Q: What are the two proteins, and how does the starting design sit?
The target, from the chromosome partition protein Smc of Syntrophorhabdaceae: MKNSEELVEIRERAEKTLAKYEKNKEQITKEVKKEVEKELEDLKKERETREAAIKAKQDKIAELNGEIESFKNRIYGYESQVALWRHEIARVSELYNHSIAYYSNPALLEVQLQVISEYVESLVRFSECHKWDGEAARTVERYQKSIDDLLRKLVQRVKANQKEAVSLEESEKTIAAQKDGNLKAAPATS
The starting design, a 94-residue minibinder: GDEEYRRFLGEELGSAFRLVRLLQEMVEFLDEEDAEDFREELEEIEEELEELREEYRDPDADLDELAEDIFRVMRRIARVHERLHEALFEQYRR

The predicted pose of the binder on its target:
């Protein structure tokens, strides 16, 4: 057996070693805790930075969507105006074509074509004011609709008059053919 | 802007005057008994256009009110033109 003095020294050395180990363990625990707390704080700041970046991108997306809707509305407005212009051009073309077929007097036809030209010039001016805003734009739009209606009625009347004129000529040819009874005469003239 | 709107109204007013003169020329193709009422109406329209032209020259004029009056007169001109076309057709038909 080891004597009791040796056992006391061994115990004291062991206890001193344990105390040293416990002190080192406590110090390492403190250092690890500080490192973890720092990492958590850094991660928190990184999270906050990423959340701010996400919000900034969401705000930008909302802004761009608003701009897209504005452009869509402008494009729709332009497409609507182009459709109106095509409709008005077709109507003026009909008035022109029926005027040529009906107004056989060259001087009268020339005056009528100049009137049609003034209507066209008016429609072109209206087409150019779509960029206007406020009361002026609304007043011009009401006027455009009013003139469009009057031009439509004029075209319908010219068409009806042309149709009646053709019908009258057909009736006159039939009556003349009945009176002559001569469909075999071949004119020698050009 | 207001400058472009005013220019537009001036050009439209100019068109109205030219239309009246063209319709006055067209009236002269009617028989005399049918022409006089058109001449009188076109003279009334021309007098109204002269009043609107004076209003147009006023830099303080309310452009929206001027526009409404010009457009009203243009509609009247278009209706006279429609009636004139009909009268010329009736004369053709005899």
């Amino acid at each position: 057996m080891k004597n009791s003095e040796e056992l006391v020294e061994i115990r004291e050395r062991a206890e001193k070693t344990l105390a040293k180990y416990e002190k080192n363990k406590e110090q390492i625990t403190k250092e690890v805790k500080k490192e973890v707390e720092k990492e958590l704080e850094d991660l928190k700041k990184e999270r906050e930075t990423r959340e701010a970046a996400i919000k900034a991108k969401q705000d930008k997306i909302a802004e761009l969507n608003g701009e897209i809707e504005s452009f869509k509305n402008r494009i729709y407005g332009y497409e609507s105006q182009v459709a109106l212009w095509r409709h008005e051009i077709a109507r003026v073309s009909e008035l022109y074509n029926h005027s040529i077929a009906y107004y056989s007097n060259p001087a009268l036809l020339e005056v009528q074509l100049q009137v049609i030209s003034e209507y066209v010039e008016s429609l072109v001016r209206f087409s150019e004011c779509h960029k206007w805003d406020g009361e002026a734009a609304r007043t011009v739009e009401r006027y455009q609709k009013s003139i469009d209606d009057l031009l439509r009625k004029l075209v319908q009347r010219v068409k009806a008059n042309q149709k009646e004129a053709v019908s009258l000529e057909e009736s006159e040819k039939t009556i003349a053919a009945q009176k002559d009874g001569n469909l075999k005469a071949a004119p020698a003239t050009s | 802007g207001d400058e472009e709107y005013r220019r537009f109204l001036g050009e439209e007013l100019g068109s109205a005057f030219r239309l009246v003169r063209l319709l006055q020329e067209m009236v002269e193709f009617l028989d005399e008994e049918d022409a006089e009422d058109f001449r009188e109406e076109l003279e009334e329209i021309e007098e109204e256009l002269e009043e609107l032209r004076e209003e147009y020259r006023d830099p303080d004029a309310d452009l929206d009110e001027l526009a409404e009056d010009i457009f009203r007169v243009m509609r009247r001109i278009a209706r006279v033109h429609e009636r004139l076309h009909e009268a010329l057709f009736e004369q053709y038909r005899r």

A: All structures and binding effects here are computed, not measured. The binder uses its first and third helices. On helix 1, L19, L22, M26 and F29 cover a largely hydrophobic target strip from A107 to Y119, while E12, S15 and R18 make polar contacts with target E118, S122 and R125. Helix 3 runs from target T139 and Y143 toward Y102 and N161.

Q: What does S15E+E68L do?

A: Computed binding goes down sharply, and no reliable pose emerges. Binder S15 hydrogen-bonds to target E118 and R125, so a glutamate there may be repelled by E118. A leucine at binder position 68 also cannot keep the salt bridge to target R142. Either could contribute.

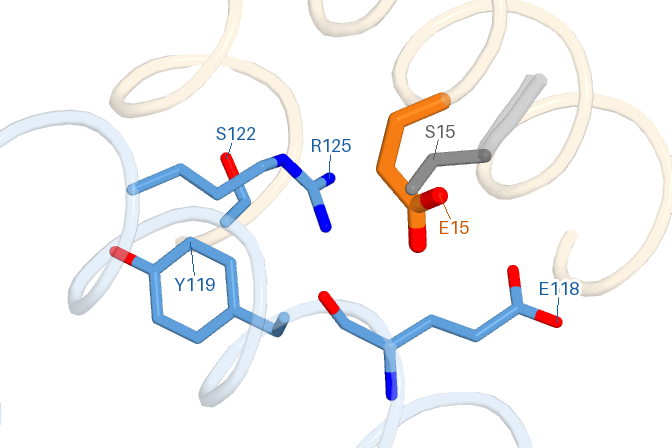
S15E beside target E118, Y119, S122 and R125, with the old side chain gray, the new one orange and target residues blue. Dashes in these pictures mark polar contacts in a single prediction; only those that persist from model to model count as bonds in the text.

Q: And Y5N+Y92Q?

A: Predicted binding is essentially unchanged. Binder Y5 rests on target W132 and A136, and Y92 on Y102. The smaller amides only graze the target in a shifted pose, suggesting that neither ring is essential to the starting design, which remains the baseline.

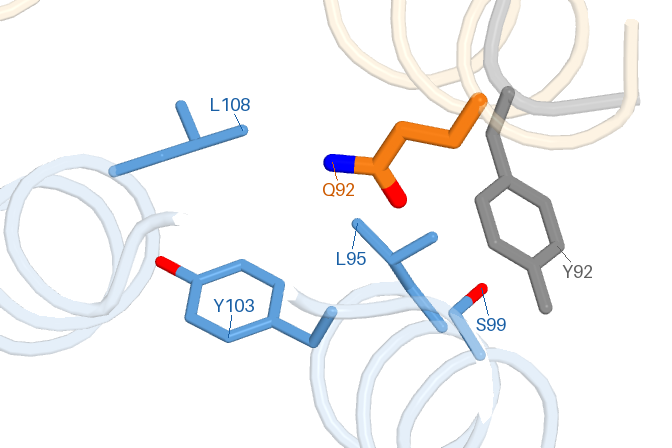
Y92Q with target L95, S99, Y103 and L108.

Q: How about R18I+L19G+A78P?

A: This variant is predicted to weaken binding greatly, with no dependable placement on the target. It removes binder R18's salt bridge to target E118 and the L19 side chain that covers V115, E118 and Y119. It also puts proline into helix 3 where A78 meets target L150. Glycine and proline both tend to destabilize helices, but the three effects cannot be separated.

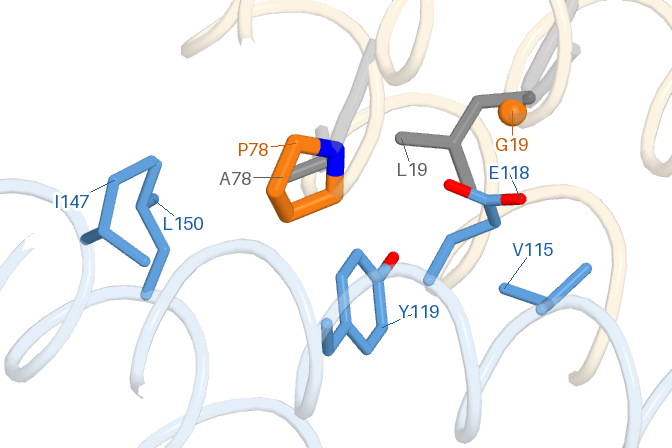
A78P and L19G on the earlier pose, with target V115, E118, Y119, I147 and L150.

Q: What happens with F71I?

A: Computed binding stays about level. Isoleucine keeps the phenylalanine's contacts with target T139 and Y143 and trades V140 for F126. In this pose, a branched hydrophobic side chain seems to serve as well as a ring. The baseline stays.

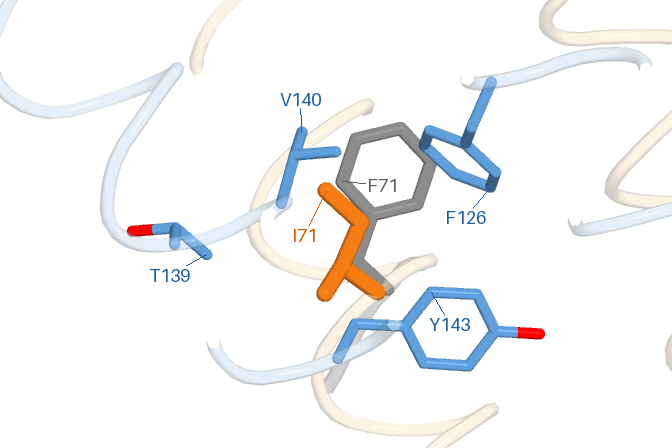
F71I among target F126, T139, V140 and Y143.

Q: What about M26K+M74L?

A: Predicted binding is improved, and this becomes the baseline. Binder L74 reaches target F126 and T139 as well as the Y143 that methionine touches. K26 gives up target V111 but still lies against L108 and Q112, plausibly using the hydrocarbon part of its side chain. The pose shifts, bringing binder Y5 onto target C129 and K131. Broader hydrophobic contact at position 74 may help, though neither substitution is tested alone.

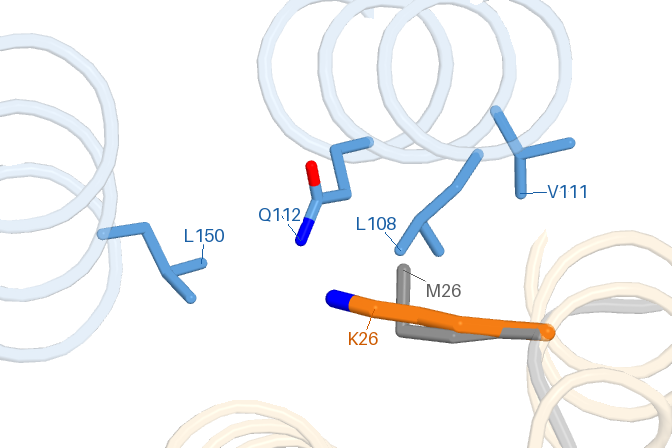
M26K with target L108, V111, Q112 and L150.

Q: How does R18Y+F29I+F89Q fare?

A: It is computed to be strongly unfavorable, and the complex has no trustworthy pose. Binder R18 loses the charge that pairs with target E118, F29 loses the ring lying on N105, A107 and L108, and F89 loses the ring against K153. The cost cannot be assigned to any one of them.

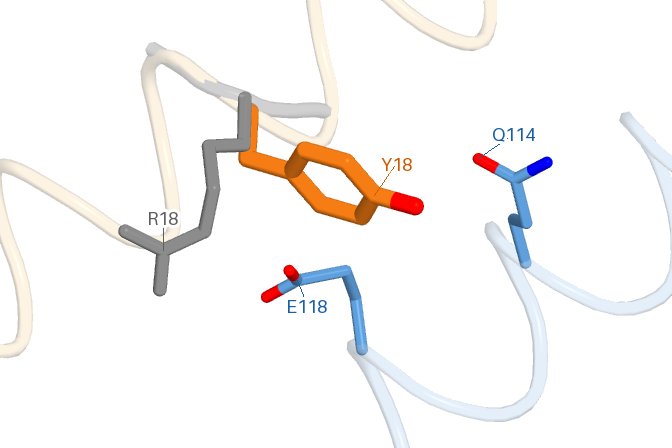
R18Y on the earlier pose, near target Q114 and E118.

Q: And E65D+H81N+F89Y?

A: Computed binding goes up, so all three are carried forward. Binder position 65 has no lasting target contact before or after. H81 touches target V115, Y119 and L150 and hydrogen-bonds to Y119, whereas the smaller N81 touches only V115. Y89 lies on target H98 and Y102, where F89 meets K153. The pose shifts, and binder S15 regains a hydrogen bond to target R125 lost in the previous shift. The gain may reflect this reseating as a whole.

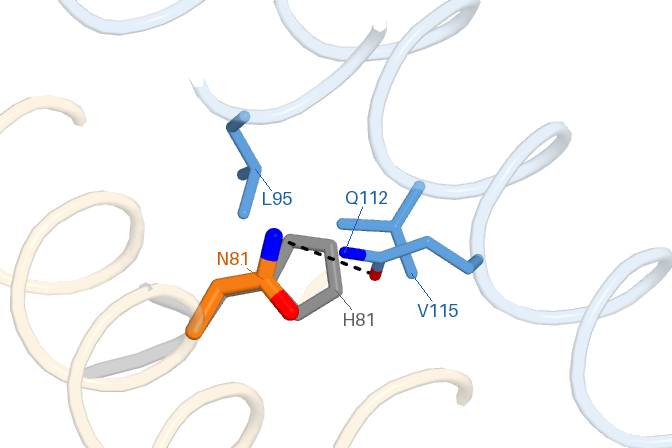
H81N with target L95, Q112 and V115.

Q: What does F8Y do?

A: It is predicted to strengthen binding, and joins the baseline. Both rings sit against target R125, F126 and C129, while binder E12 and L74 lose contact with F126. The added hydroxyl forms no evident hydrogen bond, so the contacts do not explain the gain.

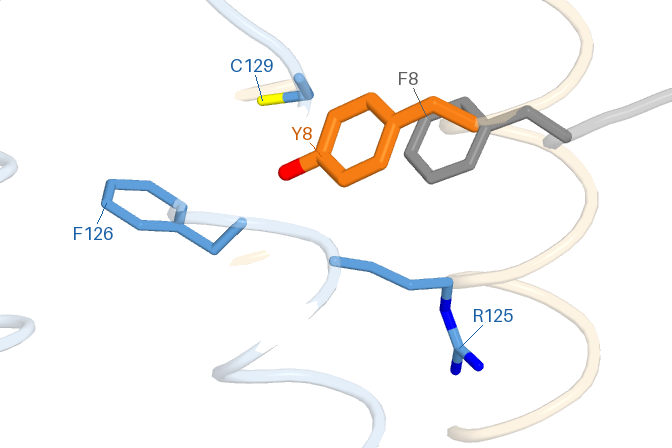
F8Y against target R125, F126 and C129.

Q: How about Y5L+A78G?

A: Predicted binding is reduced. In the current pose, binder Y5 lies against target H130 and hydrogen-bonds to it, while leucine touches C129 instead. A78 rests on target Y119, which glycine scarcely reaches. Binder Y8 also comes off target R125 and F126. Lost packing and a more flexible helix 3 are both plausible causes.

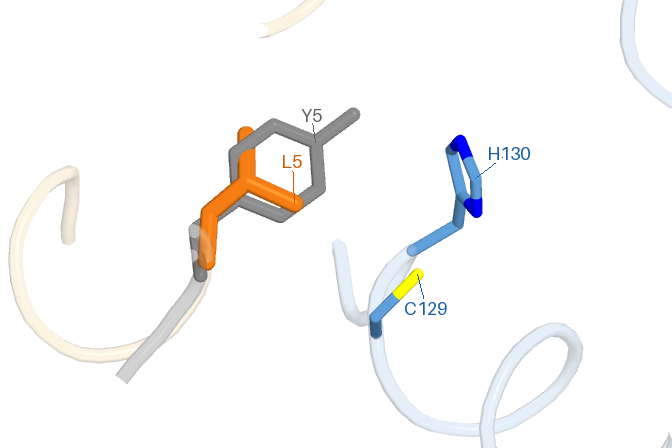
Y5L near target C129 and H130.

Q: What happens with F29A?

A: Computed binding goes down steeply. The phenylalanine covers target A107 and L108, but alanine reaches only L108. The pose shifts, and binder L23 leaves target V115 while F71 leaves L84 and W85. As this is a lone substitution, it suggests that the ring anchors its end of helix 1. Its loss may also have hurt the variant containing F29I.

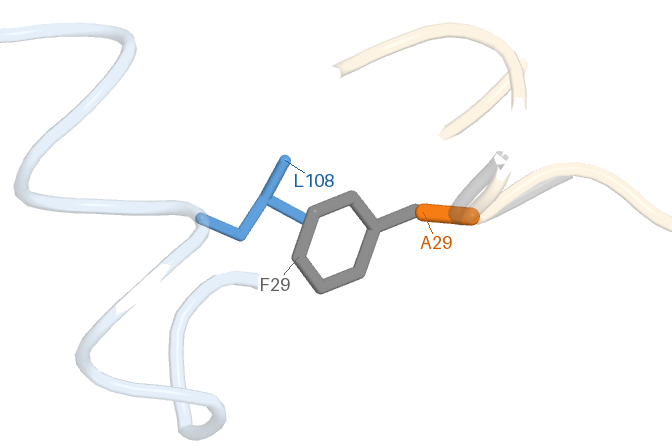
F29A beside target L108.

Q: And L19V+N81F?

A: The pair is computed to be highly unfavorable. Binder L19 spans target V115, E118 and Y119, whereas the shorter valine keeps only E118. F81 extends beyond asparagine's V115 contact to target E88, Q112 and Y119, but the pose shifts and binder F71 comes off L84 and W85. The ring may wedge the surfaces apart, or valine may leave a gap.

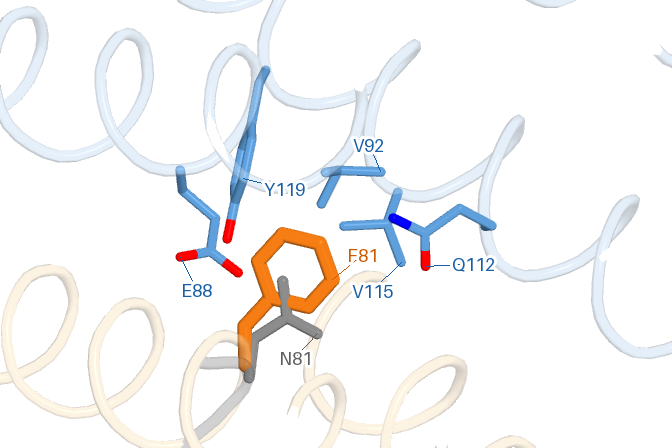
N81F among target E88, V92, Q112, V115 and Y119.

Q: What about Y8A+E82Q+H85N?

A: Predicted binding is greatly reduced. Binder A8 keeps target C129 but loses R125 and F126. Q82 exchanges a salt bridge to target R91 for a hydrogen bond to H87. Binder H85 nestles among target L95, H98, S99 and Y103, hydrogen-bonding to H98 and Y103, while N85 bonds to E88 and Q112 in a shifted pose. The new hydrogen bonds apparently cannot make up for two rings and a charge pair.

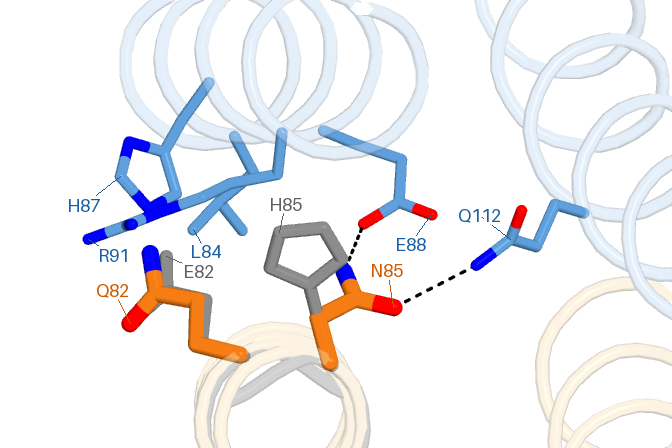
H85N and E82Q with target L84, H87, E88, R91 and Q112.

Q: How does R75E fare?

A: This single substitution is predicted to weaken binding substantially. Binder R75 lies along target L84 and E88, so glutamate would put one negative charge near another. That may explain why the pose moves and E75 pairs with target R142 instead. Meanwhile, binder E12 loses target S122, and S15 loses its hydrogen bond to R125.

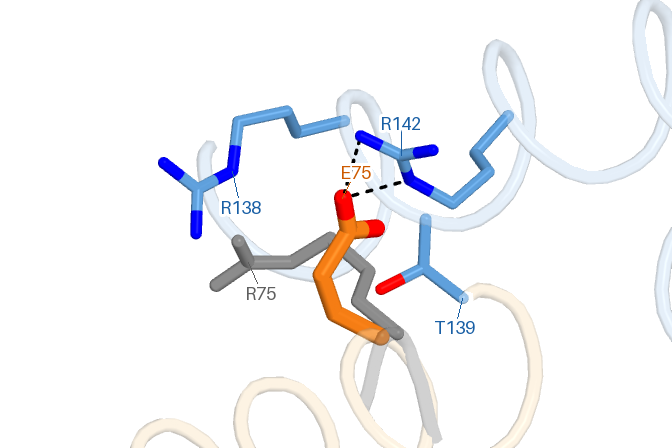
R75E with target R138, T139 and R142.

Q: What does Y8F+E11R+E82Q do?

A: Computed binding goes down. F8 keeps the same three target neighbors but undoes a substitution that is favorable alone. Binder R11 still touches target R125, now with a like charge, and Q82 loses the salt bridge to R91 and hardly reaches it. The reversal at position 8 could account for the decline, so the cost of the charge changes is uncertain.

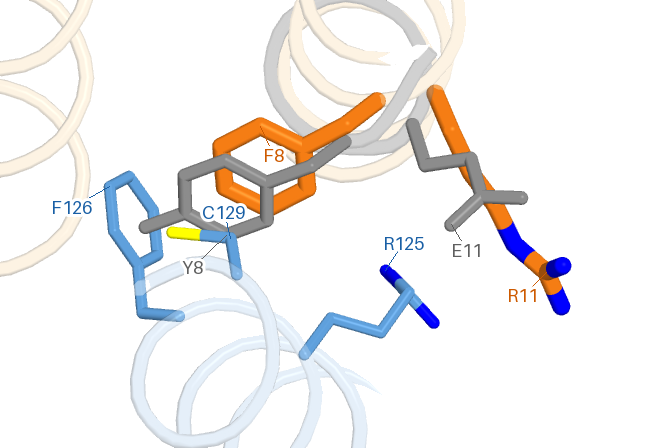
Y8F and E11R beside target R125, F126 and C129.

Q: And R18N?

A: Predicted binding is about the same, and the baseline stands. Asparagine still touches target E118. It loses the salt bridge but also removes a positive charge near target R125, and the two may offset. This hints that losing R18 is not the main problem in the variants containing R18I or R18Y.

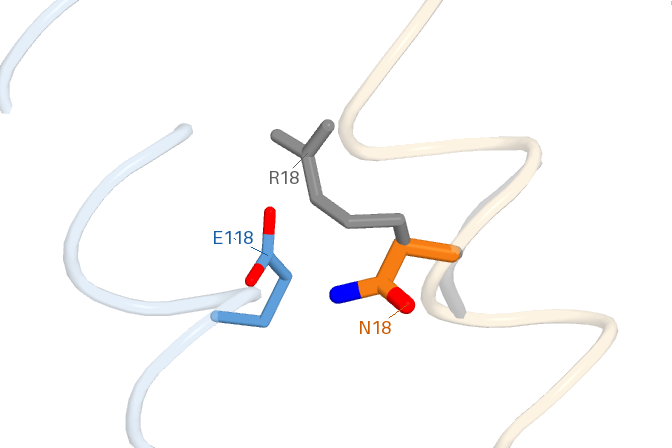
R18N beside target E118.

Q: Which design comes out best overall?

A: The one carrying F8Y+M26K+E65D+M74L+H81N+F89Y. Its predicted binding is greatly improved over the start, and its interface is modelled with confidence.
Its sequence: GDEEYRRYLGEELGSAFRLVRLLQEKVEFLDEEDAEDFREELEEIEEELEELREEYRDPDADLDDLAEDIFRVLRRIARVNERLHEALYEQYRR

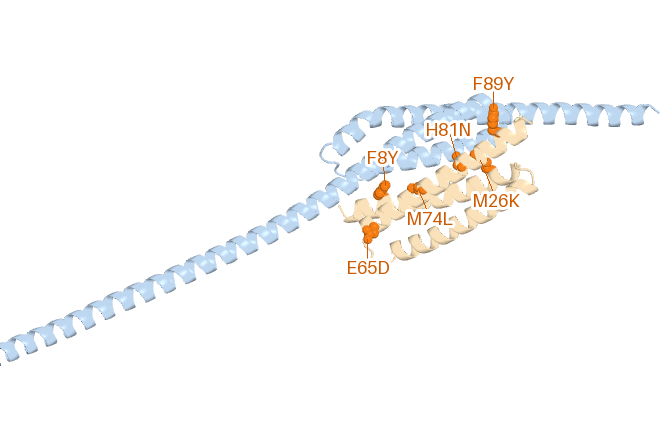
The final complex, with the target pale blue, the binder pale orange and side chains that differ from the start as orange spheres.

Q: What does this target want from a binder?

A: On binder helix 1, the predictions favor hydrophobic cover for the target strip from A107 to Y119: a large side chain at 29, as in phenylalanine, and probably leucine at 19. They prefer tyrosine to phenylalanine at 8, against target R125, F126 and C129. Polar E12 and S15 suit target R125 and E118, while position 18 can do without its charge.

On binder helix 3, they favor arginine over glutamate at 75, by target L84 and E88. Less certainly, since the evidence comes from combined substitutions, they favor alanine at 78, a compact residue at 81, glutamate at 82 for target R91, and H85 and Y89 around target H98, Y102 and Y103.

They argue against trimming the rings that anchor the interface, placing acids beside target E88 or E118, and putting glycine or proline within the contact helices. A new salt bridge or extra contact is no guarantee of better predicted binding when it displaces the rest of the binder.